The target was a transporter substrate-binding domain-containing protein from Actinomadura, possibly a single domain of it: MQARRFDTIAAGMFITPERCSQVAFADPDYVATTAFMVPKGNPKGIKRFEDAAKQNIKVGVLTGAVEGDYCAKLGVKKGNVKTFADQPSAYEGLKAGRIDAIALTRISLADTLSKHPGAPYEITEAFVPQIDGKEQFGAGAFAFRKADNDLLSAFNGKLAELKQGDRLLPIIQPFGFSQSELPGSHTAAELCKG

The starting binder was a nanobody, numbered sequentially along its chain: QVQLQESGGGLVQAGDSLRLSCTTSGSPLSIYEVGWFRQAPGEEREFGASIDVLGVTKYADSVKGRFTISRDNAKNTVYLQMNSLKAEDTAVYYCAAIDLRFSVILGGYSYWGQGTQVTVSS

Computed backbone of the complex, before any changes:
Amino acid sequence: MQARRFDTIAAGMFITPERCSQVAFADPDYVATTAFMVPKGNPKGIKRFEDAAKQNIKVGVLTGAVEGDYCAKLGVKKGNVKTFADQPSAYEGLKAGRIDAIALTRISLADTLSKHPGAPYEITEAFVPQIDGKEQFGAGAFAFRKADNDLLSAFNGKLAELKQGDRLLPIIQPFGFSQSELPGSHTAAELCKG
Amino acid sequence: QVQLQESGGGLVQAGDSLRLSCTTSGSPLSIYEVGWFRQAPGEEREFGASIDVLGVTKYADSVKGRFTISRDNAKNTVYLQMNSLKAEDTAVYYCAAIDLRFSVILGGYSYWGQGTQVTVSS
Repeated sequence: MQARRFDTIAAGMFITPERCSQVAFADPDYVATTAFMVPKGNPKGIKRFEDAAKQNIKVGVLTGAVEGDYCAKLGVKKGNVKTFADQPSAYEGLKAGRIDAIALTRISLADTLSKHPGAPYEITEAFVPQIDGKEQFGAGAFAFRKADNDLLSAFNGKLAELKQGDRLLPIIQPFGFSQSELPGSHTAAELCKG
Repeated sequence: QVQLQESGGGLVQAGDSLRLSCTTSGSPLSIYEVGWFRQAPGEEREFGASIDVLGVTKYADSVKGRFTISRDNAKNTVYLQMNSLKAEDTAVYYCAAIDLRFSVILGGYSYWGQGTQVTVSS
């Protein structure tokens, strides 16, 4: 592990069992949930991928992002999934009527919409997709070298204080996070197991 | 701003091996997750393989066991070793990068190479 630059850089990395074999994660400081960007008023009533599937809604996703997989596994027809290279392109696709909704994390959609004040779009209520009974979300955390147990324990102690005092949101909110991204009671230990 | 350049594409026969390179400039590779994608004529660009800053790899089912992604941060290069090539591997291969610090906000890969053609004759 690269000692100097990575001691402080790993904020925002999702905890996965594979990554847990390489580093020691602190408990999560955020979660990423799913939402849609739709025209204001949500005229097609899209709340989940299953709604998009039933109504033959054209859904925009980013190339390489998990939302394409969610579309496929939750029944959105392949011909109704439009792939874009980046968020600006997906946004233009929504404006042009080439898609009816964009599927991404709530925080990603919020970032895009914040760059377009007054635009006639909204972001739906965030949700956690389920595939085969299993919730699909990312949980981000700081990563530490496995040998740095004391530093990890001190960090988790401070994080727990922030969570108990409702002080975590003001720290992460400048980066576009909201109450939807608060990590709850999730732990690194449970998330490393899968 | 990082720039990506693919190299190593070409014409090969089925069963051959080929190694692609993706070289970064303008920013150090060490802070990026890098993926290899491919696009066959008339098809959408599809995921092939990725490698994160920790060296954790991920592969699409269609290439698992035949393709190996690796990174050399000192050389600012990510490699895709492609073994046992098949005609269906014919595509333009793109490398792409995302800055780990902003990955949750960006939602996807932000920087793309121009692509390198791989053609596998049967």

The binder's CDR1 residue E33 and CDR2 residue D52 formed salt bridges with target R19. CDR3 reached target F14, Y30, Q87 and the helix bearing S108 and D111, while the framework lay against target T63 and G64. All structures and outcomes here were computed, and none was tested experimentally. Each candidate was built on the reference, the best design up to that point.

Candidate 1 carried L54N+V56N+I105Y. In CDR2, L54 had rested on target M13, R19, Q22 and V23, and V56 on E18 and R19. In CDR3, I105 had touched target I107 and D111, with backbone hydrogen bonds to Q87 and S108. The combination was predicted to be severely damaging and gave no reliable pose. Lost hydrophobic packing or the bulk of tyrosine could be responsible.

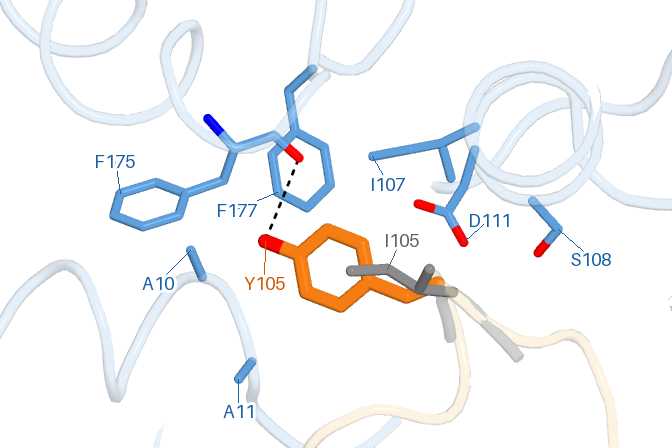
I105Y near target I107, S108 and D111, with the old side chain gray, the new one orange and target residues blue. Here and below, any dashes link polar atoms that lie close in one sampled model; only those that persist from model to model count as bonds in the text.

Candidate 2 combined L54M with the CDR3 changes V104T+G108N. V104 had sat against target F14, Y30 and F177, and G108 had grazed target L62. A far weaker binder was expected, and it could not be placed with confidence. A hydroxyl may suit that aromatic patch poorly, though no change was isolated.

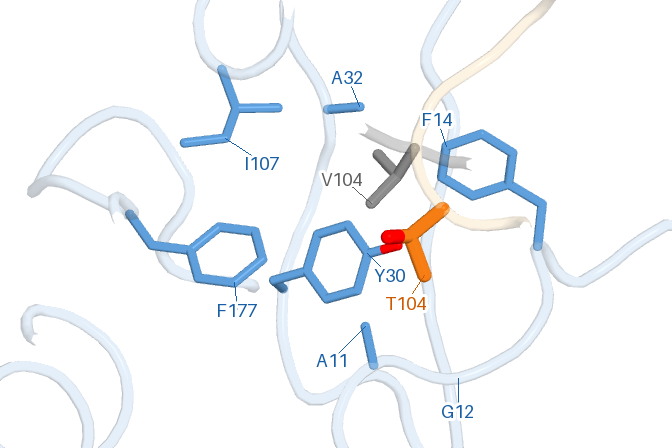
V104T among target F14, Y30 and F177.

Candidate 3 altered CDR3 with D99N+F102R+L106Y. D99 and F102 had no stable partners, and L106 hydrogen-bonded to target Q87 through its backbone. The set was predicted to be tolerated but brought no gain and was not kept. N99 and R102 stayed unengaged, and Y106 retained the bond, which needs no particular side chain.

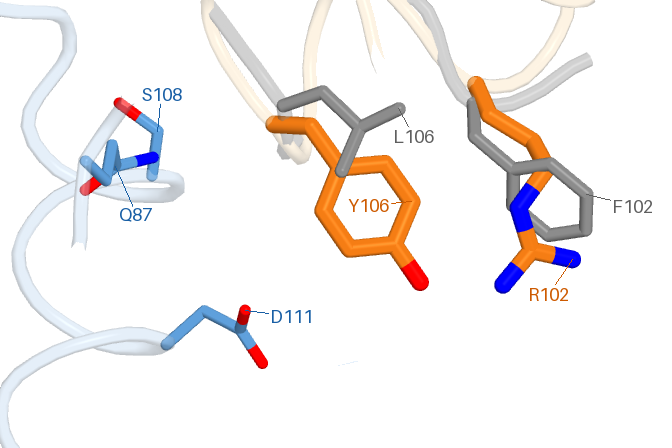
L106Y and F102R with target Q87, S108 and D111.

Candidate 4, I98V, shortened a CDR3 residue with no lasting target contact. It was predicted to be advantageous and became the reference. V98 made no contact either, but framework R45 moved from target T63 to A85, and framework F47 gained a backbone hydrogen bond to T63 and replaced F37 against G64. I105 lost its bond to target Q87. The smaller side chain may have helped indirectly, by letting the binder settle differently.

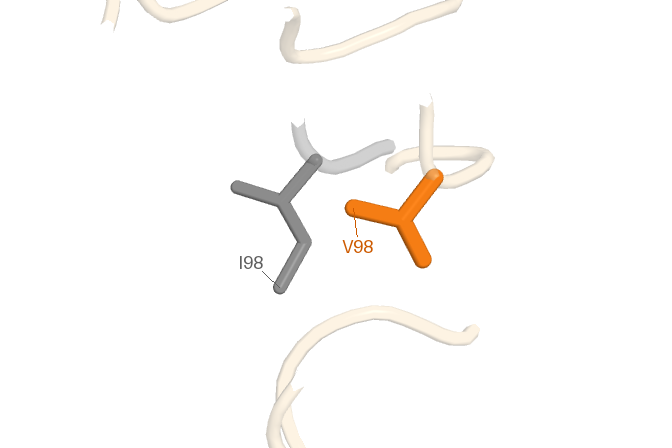
I98V, with no target residue close enough to draw.

In candidate 5, S30A removed a CDR1 hydroxyl that had no regular partner on the target. The prediction was for a much weaker binder. A30 merely brushed target R5, which does not explain the loss.

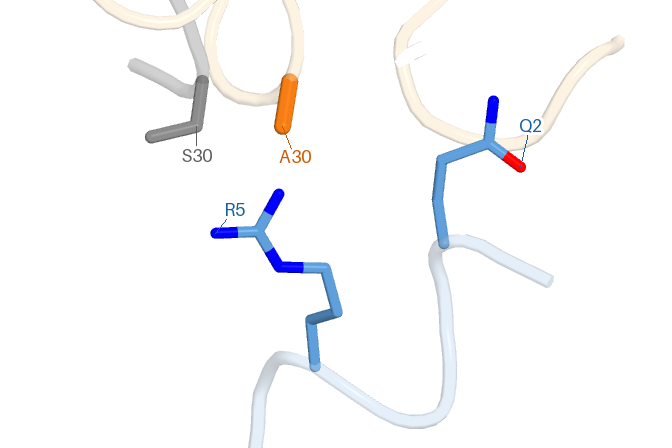
S30A near target Q2 and R5.

Candidate 6 carried K58T+R101M+G108S. K58 in CDR2 had hydrogen-bonded to the backbone of target G64, while R101 and G108 in CDR3 skimmed target A11 and L62, respectively. These changes were predicted to be highly damaging, leaving no dependable pose. Threonine may be too short to replace lysine's bond, or the loop may need its glycine.

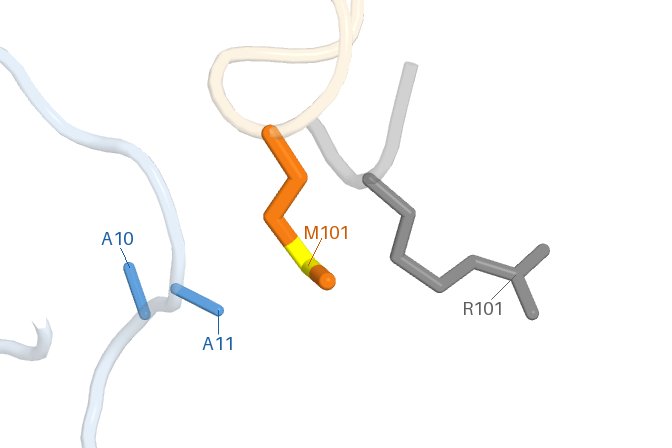
R101M beside target A10 and A11.

Candidate 7 introduced K58E+V104L+I105M. Besides K58's bond, this involved V104's packing on target G12, F14 and Y30, and I105's on I107, D111, F175 and F177. It was expected to bind far more weakly, and no convincing pose emerged. Glutamate cannot donate lysine's hydrogen bond, and the two β-branched residues may have fitted better than their replacements.

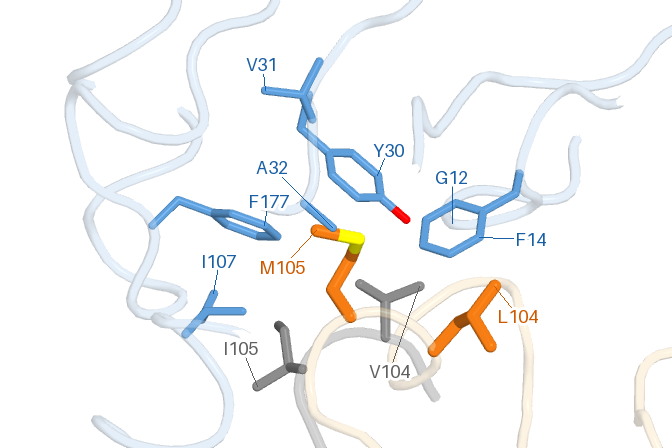
I105M and V104L near target F14, Y30, I107 and F177.

Candidate 8 made the CDR3 changes L100T+S103A+L106R. L100 had leaned on target I9, S103 had grazed G12, and L106 had its backbone bond to Q87. Predicted to be strongly advantageous, the trio was carried forward in a new reference. T100 lightly touched target A11, G12 and M13, and A103 had no steady partner. R106 kept the backbone bond and added a salt bridge to target D111, despite the like charge of nearby K115. That bridge is a plausible source of the gain, although the credit belongs to the group.

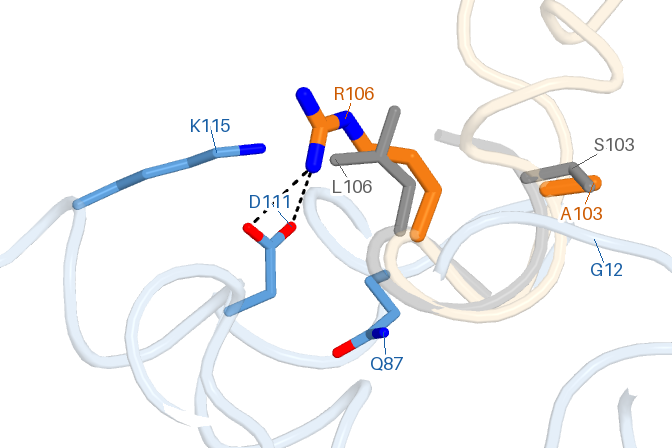
L106R and S103A with target G12, Q87, D111 and K115.

Candidate 9 was V56I+R101F+I105L. V56 had lain on target E18 and R19, R101 had skimmed A11 and G12, and I105 now rested on D111 and F177. The result was expected to be a much weaker binder. I56 kept its partners, F101 reached target F175, and L105 traded D111 for I107. Loss of arginine's charge or isoleucine's shape might have outweighed the new packing.

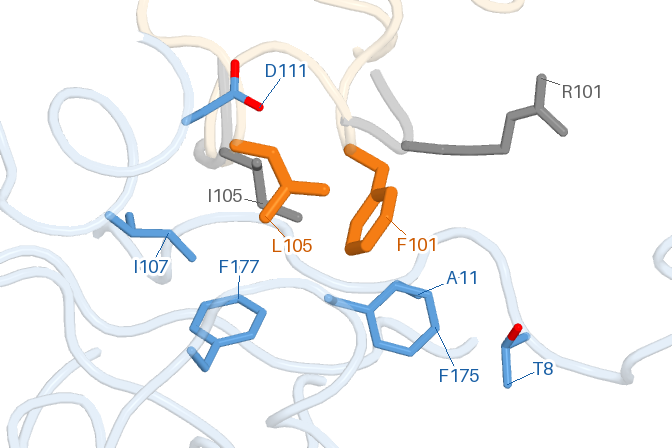
I105L and R101F near target I107, D111, F175 and F177.

Candidate 10 took R101F alone, replacing the arginine that brushed target A11 and G12. It was predicted to be damaging, though less so than the preceding trio. F101 packed against target A11 and F175, but L54 lost its contact with Q22 and V56 with R19. A gain in CDR3 apparently came at a cost in CDR2.

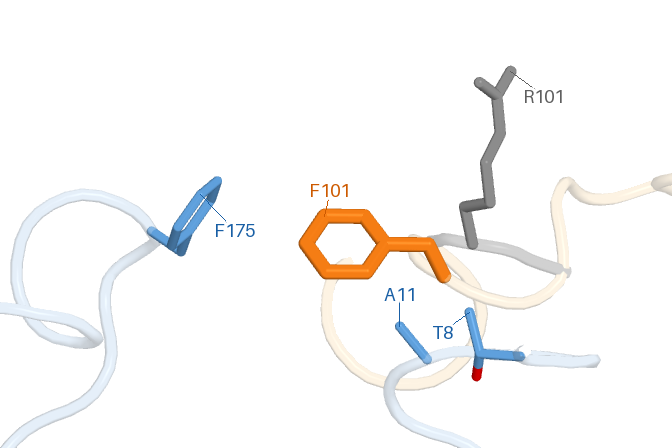
R101F with target T8, A11 and F175.

In candidate 11, G107Q added a side chain where CDR3 passed lightly over target L62, Q87 and S108. A weaker binder was expected. Yet Q107 hydrogen-bonded to target E67, Q87, T105 and S108 and packed on target L104. The cost of burying a polar group or losing glycine's flexibility may have exceeded the value of those bonds.

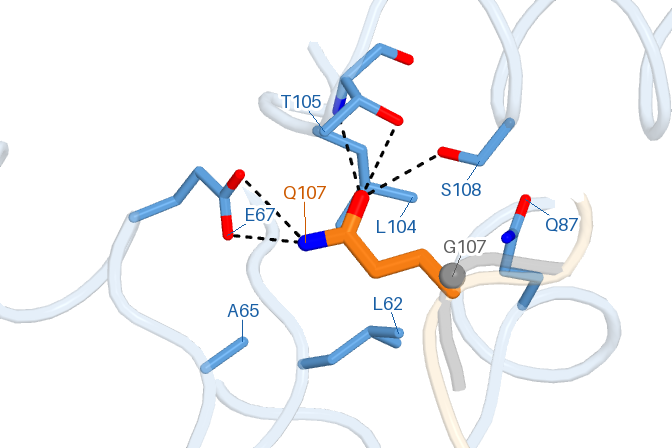
G107Q among target E67, Q87, L104, T105 and S108.

Candidate 12, I105H, replaced the isoleucine lying on target D111 and F177. This change was predicted to be damaging. H105 left both partners for target L104, suggesting that a polar ring could not fill isoleucine's place.

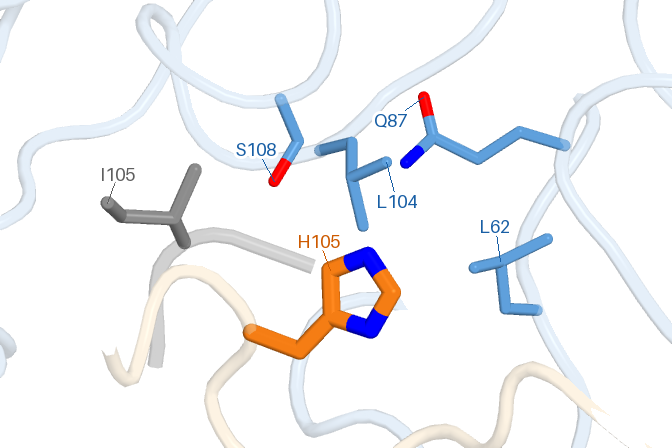
I105H near target Q87, L104 and S108, with the old binder laid onto the new pose.

Candidate 13 carried L54E+V56Y+R106D, altering both hydrophobic CDR2 contacts around target R19 and the arginine paired with target D111. It was expected to be far weaker. The binder adopted a different pose, with E54 unengaged, Y56 on target G79 and D106 just reaching target E92. Acids near target E18 and D111 may have disfavored the original site.

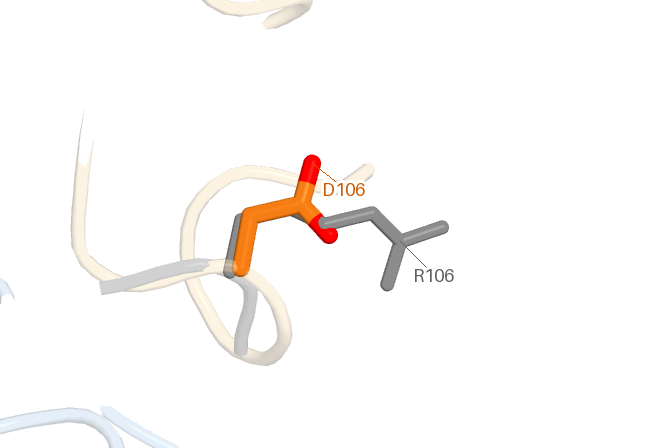
R106D, with the old binder laid onto the new pose and no target residue close enough to draw.

Candidate 14 isolated V56I, at the valine resting on target E18 and R19. The change was predicted to be tolerated, and the reference stood. I56 kept both contacts and added target Q22, so there seemed to be room for another carbon. Candidate 9's loss therefore probably came from its CDR3 changes.

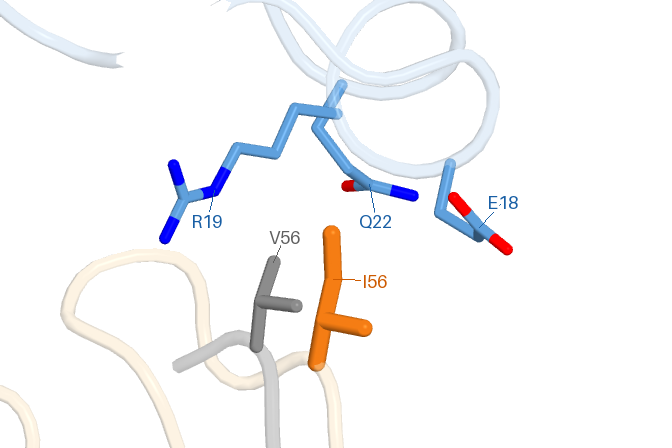
V56I against target E18, R19 and Q22.

Candidate 15, R101V, shortened the residue skimming target A11 and G12. The expected result was a weaker binder. V101 still grazed A11, so the contacts explain little. With phenylalanine also unfavorable, arginine's charge or polarity may have mattered.

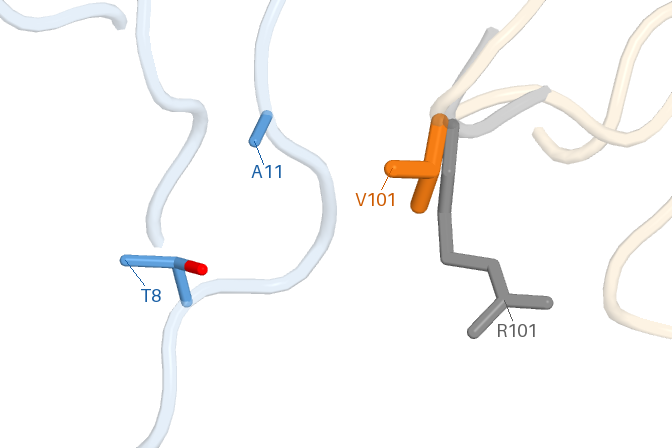
R101V near target T8 and A11.

In candidate 16, D52W replaced the aspartate paired with target R19. This was predicted to be very damaging. W52 packed on target M13, R19 and V23, but the pose shifted and L54 lost M13, R19 and Q22. The large ring seems to have displaced its neighbor while forfeiting the salt bridge.

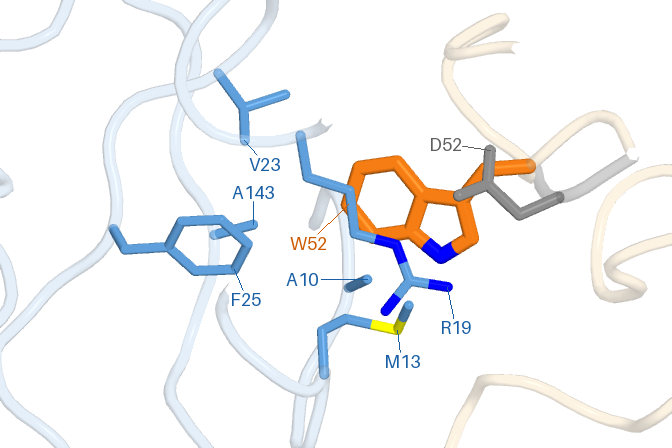
D52W among target M13, R19 and V23.

Candidate 17, L54F, enlarged the leucine resting on target M13, R19, Q22 and V23. It was predicted to be tolerated, without displacing the reference. F54 kept every partner but R19, suggesting that this patch accepts an aromatic as well as leucine.

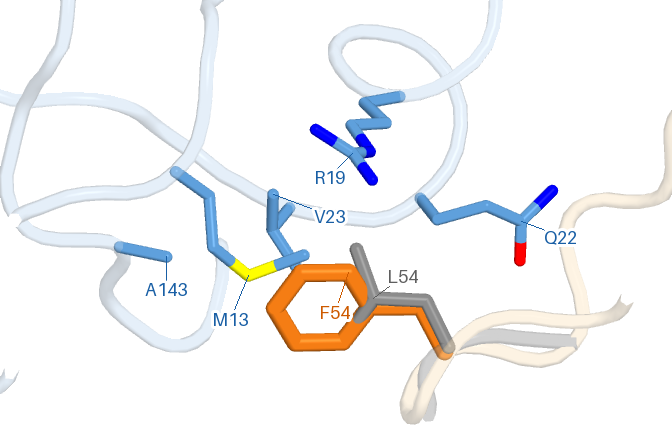
L54F with target M13, R19, Q22 and V23.

The best design was candidate 8, carrying I98V+L100T+S103A+L106R. It had a confidently modelled interface and was expected to be a far stronger binder than the start: QVQLQESGGGLVQAGDSLRLSCTTSGSPLSIYEVGWFRQAPGEEREFGASIDVLGVTKYADSVKGRFTISRDNAKNTVYLQMNSLKAEDTAVYYCAAVDTRFAVIRGGYSYWGQGTQVTVSS

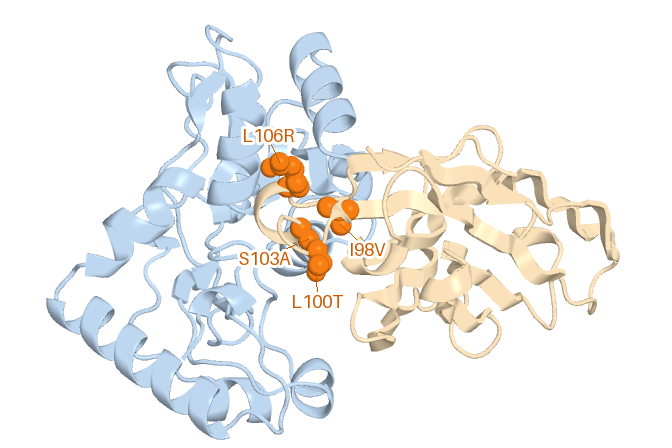
The final complex, with the target pale blue, the binder pale orange and the changed side chains as orange spheres.

For this target, the predictions favored an acid at binder position 52 to pair with target R19, flanked by hydrophobic residues: leucine or phenylalanine at 54, and valine or isoleucine at 56. In CDR3, the best design placed V104 on target F14 and Y30, I105 on D111 and F177, and R106 where it could reach both Q87 and D111. Binder K58 and the framework held the target surface around T63, G64 and A85, apparently helped by the smaller V98. The support for K58, V104 and R106 came only from grouped changes.

The predictions disfavored tryptophan at 52, histidine at 105, glutamine at 107, the hydrophobic replacements tried at 101 and, for unclear reasons, alanine at 30. Extra contacts were no guarantee of a predicted gain, particularly when they came at the expense of the CDR2 packing around target R19.